Substitutions in a nanobody modelled against VapC ribonuclease aq_1901

The target was VapC ribonuclease aq_1901 from Aquifex aeolicus: MKLLDTTVLLDFLSGEEEKVETIEQFFEELSQKGEKLFVPEEVIIELVYFLEHGYKWEREDIYEVVETILNDELFNVELKPFIREAIKLYSKRQGTFLDCLKSVKAKKMGIKEVVSFGRRFKKLGFKTVNPYEES

The starting nanobody, numbered sequentially along its chain, was: QVQLVQSGGGLVQAGGSLRLSCAASVRLSRLFVMGWYRQAPGKQRELVADISFLGNTKYADSGKGRFTISRDNAKNTVYLQMNRLKPEDTAVYYCHAKNFLDPSNRAWGQGTQVTVSS

Co-folded model of the target and the binder:
Amino acid sequence: MKLLDTTVLLDFLSGEEEKVETIEQFFEELSQKGEKLFVPEEVIIELVYFLEHGYKWEREDIYEVVETILNDELFNVELKPFIREAIKLYSKRQGTFLDCLKSVKAKKMGIKEVVSFGRRFKKLGFKTVNPYEES
Amino acid sequence: QVQLVQSGGGLVQAGGSLRLSCAASVRLSRLFVMGWYRQAPGKQRELVADISFLGNTKYADSGKGRFTISRDNAKNTVYLQMNRLKPEDTAVYYCHAKNFLDPSNRAWGQGTQVTVSS
Repeated sequence: MKLLDTTVLLDFLSGEEEKVETIEQFFEELSQKGEKLFVPEEVIIELVYFLEHGYKWEREDIYEVVETILNDELFNVELKPFIREAIKLYSKRQGTFLDCLKSVKAKKMGIKEVVSFGRRFKKLGFKTVNPYEES
Repeated sequence: QVQLVQSGGGLVQAGGSLRLSCAASVRLSRLFVMGWYRQAPGKQRELVADISFLGNTKYADSGKGRFTISRDNAKNTVYLQMNRLKPEDTAVYYCHAKNFLDPSNRAWGQGTQVTVSS
């Protein structure tokens, strides 16, 4: 099993034709051997960031690409169930991808309150505790 | 801009089969999704089947078990095999695709009529 870096994944998705062809052949060879690529959650976080902010993709399209990666046997994605739920919340505009992922992890631990300066976690089902407010 | 050229379709008796083809102007790996929608008279356009850039397939319930989407990367072509056709499958079938470089600019094929007679 090999670690997949974000830059290789980005080149596969949006790179020049020659780079895409080279990476496609490499992925096909791994699949024929039954070898997997480890995809850390950081790679998914970076991917979503670059697709949204670098390439200006709509969230529905980002959701579809991430879901495709999660469903392919070549990729062994870290924290797959959490990422799957987080990307779904993200596509429904419940927050940034990072806030959705934090929310999914915290809820799995039974956490219901968030210490935050804003209200952006209210849509994600948290009670906000703002250190600067008295209530 | 991605160009999509459809072929296949036509008139068939109920229980028959047709194969639709859609050739893309770019490598299929550059299209994060490609597939088929259909539109019957007086109805909204509906998904039939999709295939992802990694080859994962997705089917609408109306054609599940009867329709198969596949691809030939060497020919930049996607196929929809439609078996055991019913009069309810009568529609204009549209190939579609989204490119990684410009996903907001979905490409559509010209459409092909499929007519299933009883």

All structures were computed, so every effect on binding described here is a prediction rather than a measurement.

1. F32L, in CDR1 of the starting nanobody, gave a predicted gain. Leucine lay against target D61, E64 and V65 just as phenylalanine had. Elsewhere, binder R27 gained a salt bridge to target E17, while binder S52 hydrogen-bonded to target T68 and binder N56 settled against it. The smaller side chain may have let the loops seat more closely. This variant became the template, the best design so far and the basis for further substitutions.

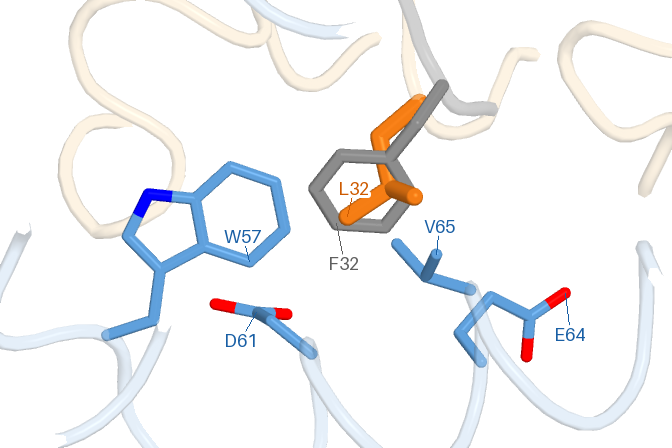
F32L beside target W57, D61, E64 and V65, with the old side chain in gray, the new one in orange and target residues in blue. Here and below, any dashes link polar atoms that lie close in one sampled model; some don't hold up in repeat predictions, and the text doesn't count them.

2. S29L/S52T scored far below the template, and no reliable pose emerged. S29 in CDR1 had hydrogen-bonded to target E24, and S52 in CDR2 to target T68. Threonine keeps a hydroxyl whereas leucine has none, making S29L the likelier culprit, although the pair did not separate their effects.

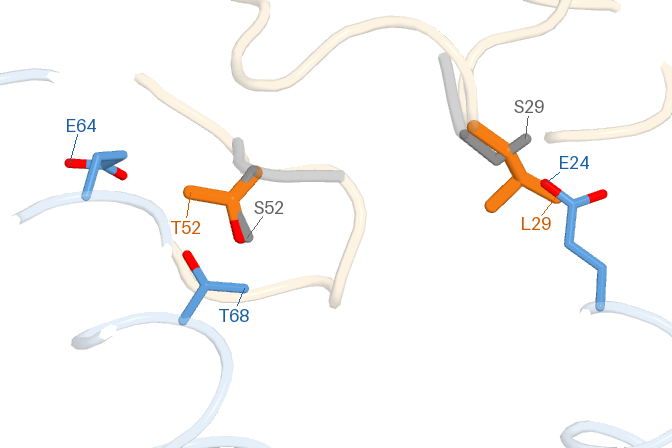
S29L/S52T laid onto the template's pose, near target E24, E64 and T68.

3. F53N caused a large predicted loss. The CDR2 phenylalanine had rested on target F12, L13, V65 and T68, a mostly hydrophobic patch. A short, polar amide would cover such a surface poorly, which may explain why the variant could not be placed with confidence.

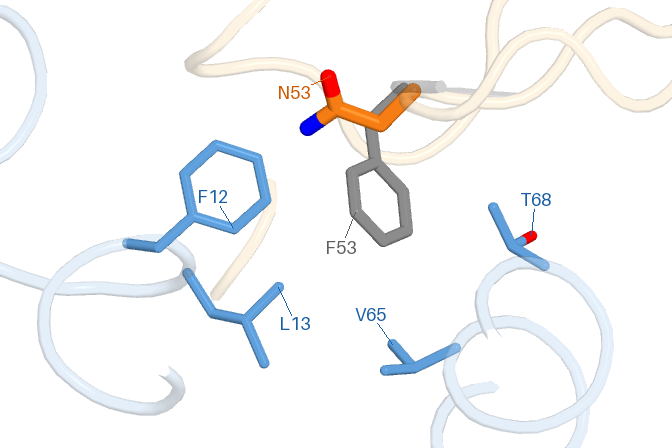
F53N superimposed on the template's pose, with target F12, L13, V65 and T68.

4. F100N, in CDR3, underperformed the template in silico. Phenylalanine had touched target L13 and W57; asparagine stayed against L13 and hydrogen-bonded to its backbone, but left W57. Binder L32 moved from target D61 and E64 toward W57, and binder R27 lost its bridge to target E17. The new hydrogen bond apparently did not repay these losses.

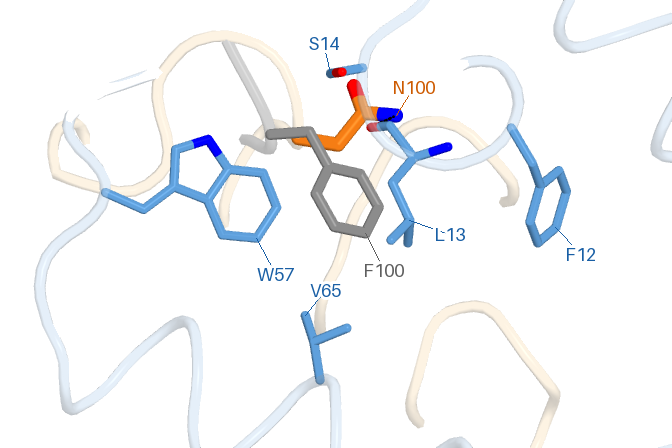
F100N among target F12, L13, S14, W57 and V65.

5. F100L produced a large predicted gain. Leucine also kept target L13 and gave up W57, while binder V33 reached target E64 and binder L101 reached target S14. Binder R27 drew away from target E21, and binder N56 from target T68. Since leucine surpassed both phenylalanine and asparagine, the site seemed to favor a compact side chain that was still nonpolar. F100L joined F32L in the template.

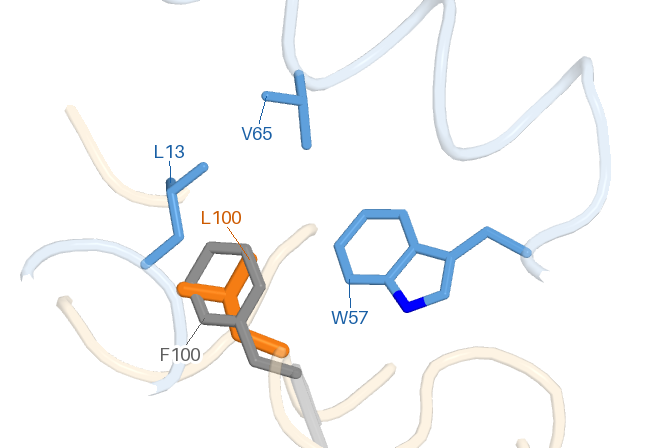
F100L with target L13, W57 and V65.

6. With L32F/S52T, the design scored far below the template and had no dependable pose. L32 had lain against target D61, E64 and V65, and S52 had hydrogen-bonded to target T68. Restoring the ring undid an earlier predicted gain, but the starting nanobody had accommodated F32, so the severity probably depended on the surrounding substitutions.

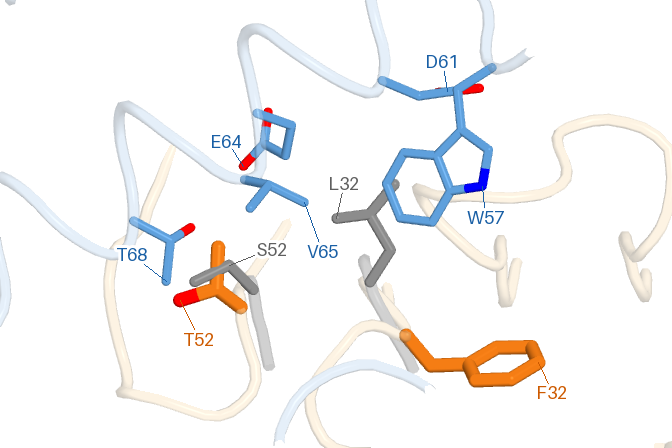
L32F/S52T laid onto the template's pose, beside target W57, D61, E64, V65 and T68.

7. F53R underperformed by a wide margin in silico, leaving the pose uncertain. Arginine is long enough to span the patch of target F12, L13, V65 and T68, but it would put a charge where the ring had been buried. Together with F53N, this suggested a need for nonpolar surface here.

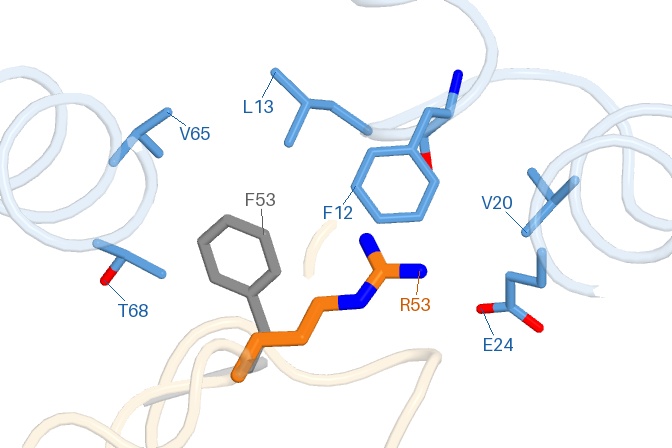
F53R superimposed on the template's pose, with target F12, L13, V20, E24, V65 and T68.

8. L32F/F53R likewise brought a large predicted loss and no trustworthy pose. Both binder positions had touched target V65, from the D61 side and the L13 side respectively. F53R alone had been enough for such a result, so the pair showed only that a ring at 32 did not compensate.

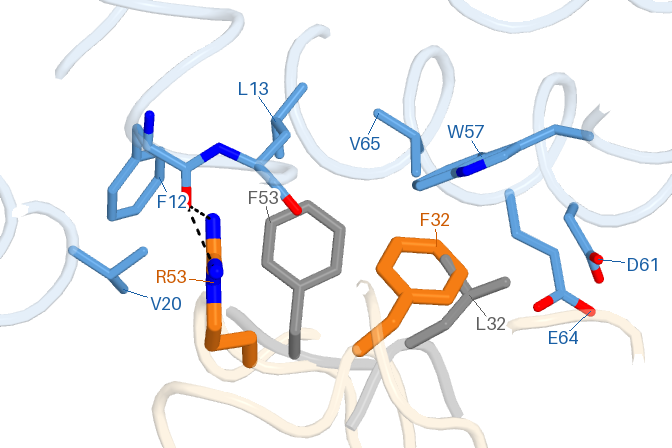
L32F/F53R near target F12, L13, W57, D61, E64 and V65.

9. R30N, in CDR1, scored far below the template. Arginine had lain along target V20, formed a salt bridge with target E24 and hydrogen-bonded to the backbone of target F12 and L13. Asparagine has neither the reach nor the charge to do all this, a plausible reason why no convincing pose was found.

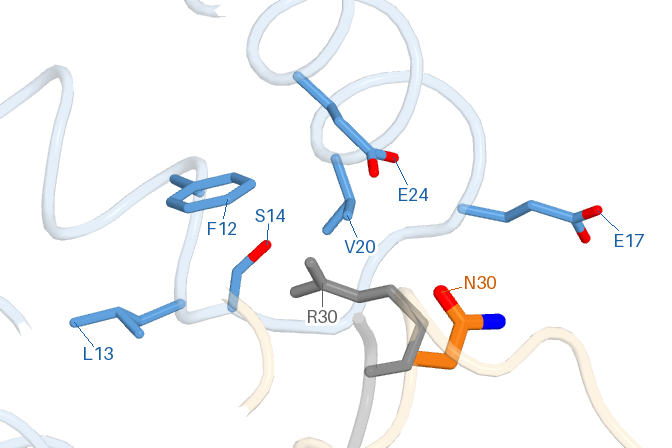
R30N with target F12, L13, S14, E17, V20 and E24.

10. S52T alone scored level with the template and was not retained. Threonine preserved serine's hydrogen bond and contact with target T68, and also touched target E64. Its harmlessness pointed to L32F, alone or in combination, as the problem in variant 6. It also fitted the suspicion of S29L in variant 2, though that had used an earlier template.

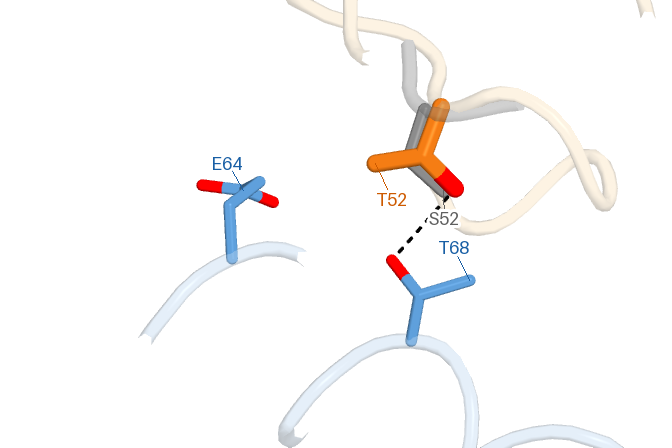
S52T beside target E64 and T68.

11. L32W/P103H led to a large predicted loss, with no pose that could be trusted. L32 had fitted against target D61, E64 and V65, and P103 in CDR3 against target W57 and D61. Larger rings may have crowded this shared region, and removing proline may have loosened the loop. Neither substitution could be singled out.

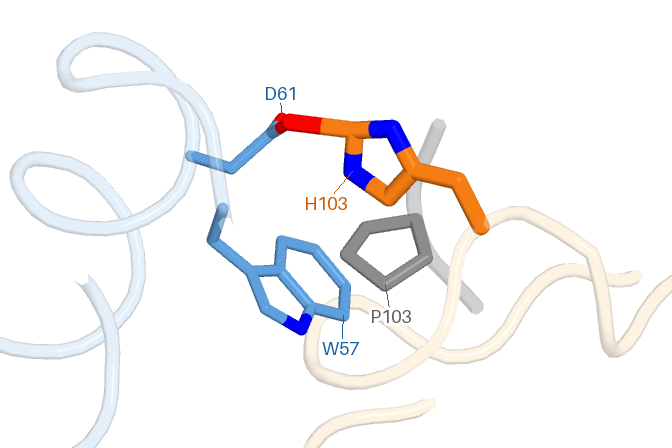
The P103H substitution of L32W/P103H, near target W57 and D61.

12. N56S, in CDR2, left the predicted binding essentially unchanged. Asparagine had rested against target N71, whereas the shorter serine only grazed T68 and N71. The amide therefore seemed to contribute little, and the template stayed as it was.

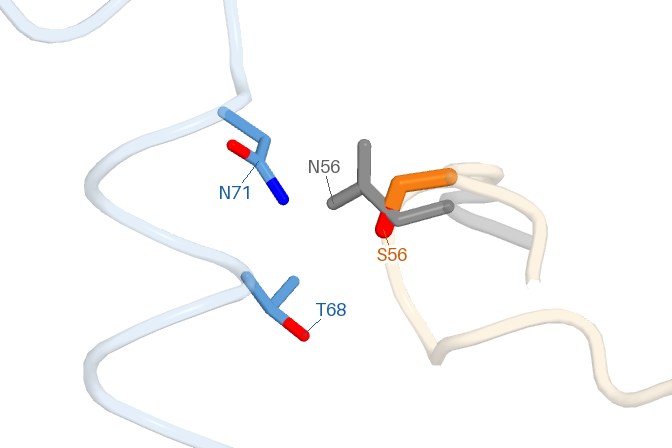
N56S beside target T68 and N71.

13. S52F/N56R outperformed the template in silico. Phenylalanine traded serine's hydrogen bond to target T68 for packing against E64 and T68. Arginine kept the contact with target N71, extended along E67 and T68, and formed a salt bridge to E64, from which binder L32 and V33 withdrew. Wider coverage of this acidic helix and a complementary charge could both have helped, but their shares were not isolated. Both substitutions entered the template.

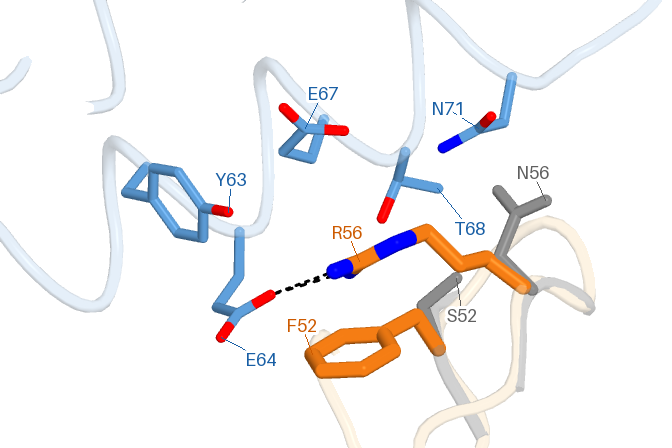
S52F/N56R with target Y63, E64, E67, T68 and N71.

14. L101Y/P103M, both in CDR3, scored far below the new template. Tyrosine kept leucine's contact with target S14 and added a hydrogen bond to the backbone of G15. Methionine touched target W57 and D61 as proline had, and binder L100 also reached W57. These contacts did not explain the predicted loss, although a more flexible loop was one possibility.

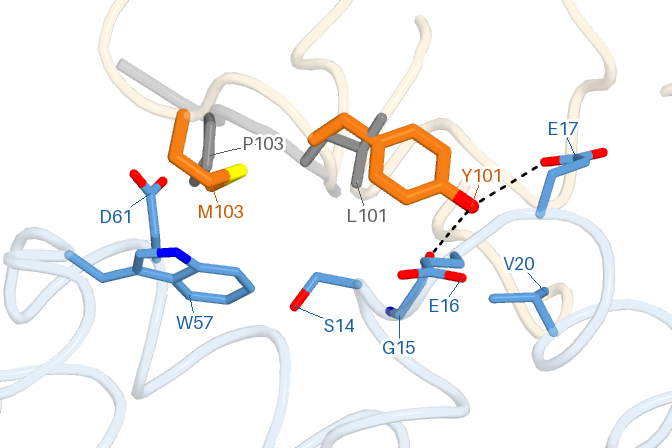
L101Y/P103M near target S14, G15, E17, W57 and D61.

15. For P103G, the predicted loss was large. Proline had lain against target W57 and D61, while glycine barely reached D61. Binder L100 gained contact with target W57, but binder L32 lost target V65. Every variant replacing P103 had fared poorly, suggesting that its rigid ring both filled the site and held CDR3 in shape, though only glycine was tested alone.

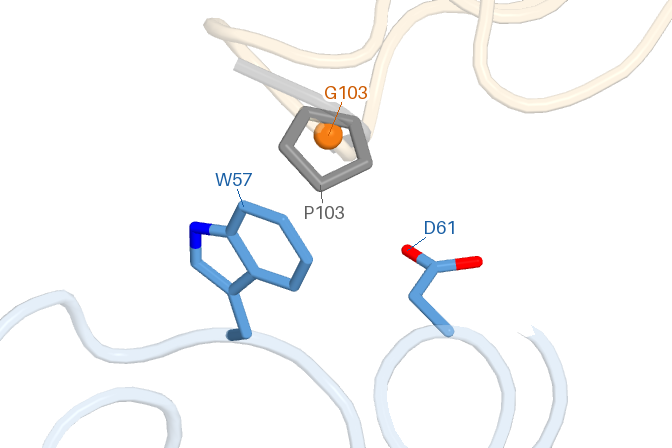
P103G beside target W57 and D61.

16. R30S/F53L underperformed greatly in silico. Serine made no lasting contact, forfeiting arginine's links to target F12, L13, V20 and E24. Leucine touched target F12 instead of L13, V65 and T68. Binder R27 and S29 also let go of target E24, and binder L32 shifted from target V65 to W57. New contacts from binder L54 and L100 to target F75 and G15, respectively, did not make up for this. With R30 also gone, leucine at 53 could not be judged separately.

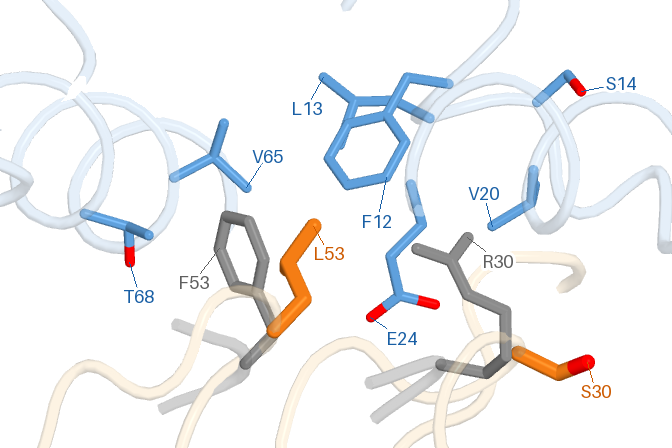
R30S/F53L with target F12, L13, V20, E24, V65 and T68.

17. R27I, in CDR1, scored far below the template. Arginine's salt bridge to target E24 gave way to isoleucine resting on target E21. Binder R30 then swung toward target E17, losing its own bridge to E24 and its backbone hydrogen bonds to target F12 and L13, while binder L54 gained target F75. R27 thus appeared both to match the acidic surface and to help position R30.

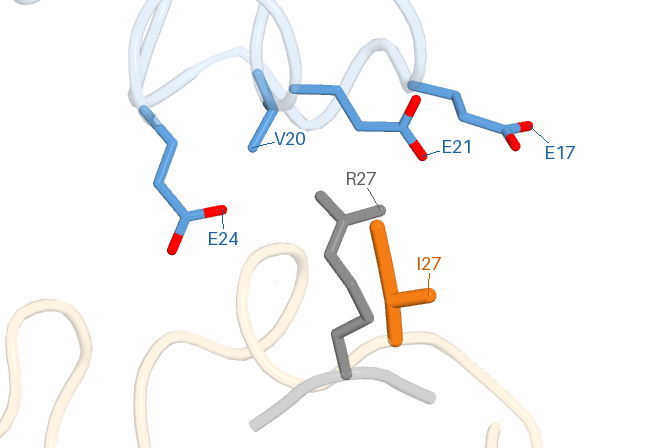
R27I near target E17, V20, E21 and E24.

18. F53N, now on the template carrying F52 and R56, again gave a large predicted loss. The pose shifted, and asparagine touched target L13 and W57 rather than L13, V65 and T68. Binder R27 and S29 lost target E24, and binder R30 lost its hydrogen bond to the backbone of target F12. The ring seemed to anchor the orientation on which CDR1 depended.

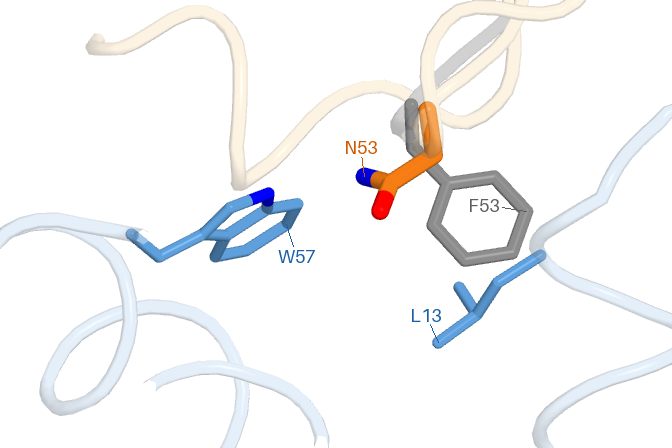
F53N with target L13 and W57, the template laid onto the variant's pose.

The best design overall was variant 13, carrying F32L/S52F/N56R/F100L. It scored far above the starting nanobody, and its interface was predicted with confidence.

Its sequence was: QVQLVQSGGGLVQAGGSLRLSCAASVRLSRLLVMGWYRQAPGKQRELVADIFFLGRTKYADSGKGRFTISRDNAKNTVYLQMNRLKPEDTAVYYCHAKNLLDPSNRAWGQGTQVTVSS

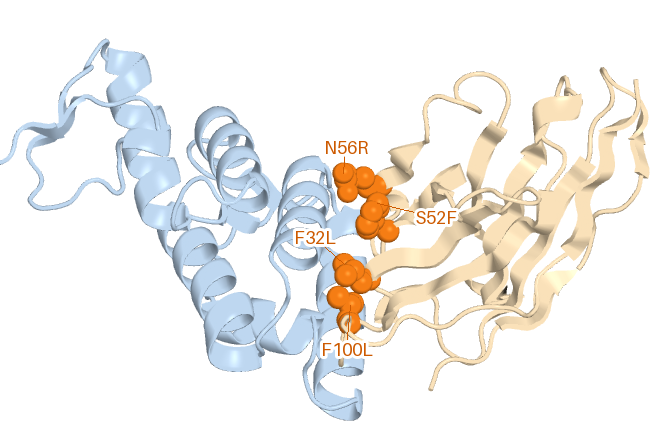
The final complex, with the target in pale blue, the binder in pale orange and the side chains that differ from the start as orange spheres.

The predictions favored a binder with a hydrophobic center and positive charges around it. At the center, binder F53 covered target L13, V65 and T68, beside binder L54, which was never varied, on target F12, T68 and D72. Leucine was preferred to phenylalanine at binder positions 32 and 100, facing target V65 and L13 respectively, and proline suited position 103 against target W57 and D61. On one flank, binder R27 and R30 paired with target E24, which also accepted a hydrogen bond from binder S29, and R30 reached the target backbone at F12 and L13. On the other, binder F52 and R56 were favored as a pair along target E64 and T68, while the untested binder K58 and K98 bridged to target E64 and D61. Positions 52 and 56 were the most tolerant of conservative changes. The models argued against polar or charged side chains at 53, an amide at 100, large rings at 32, and giving up either CDR1 arginine or the proline at 103.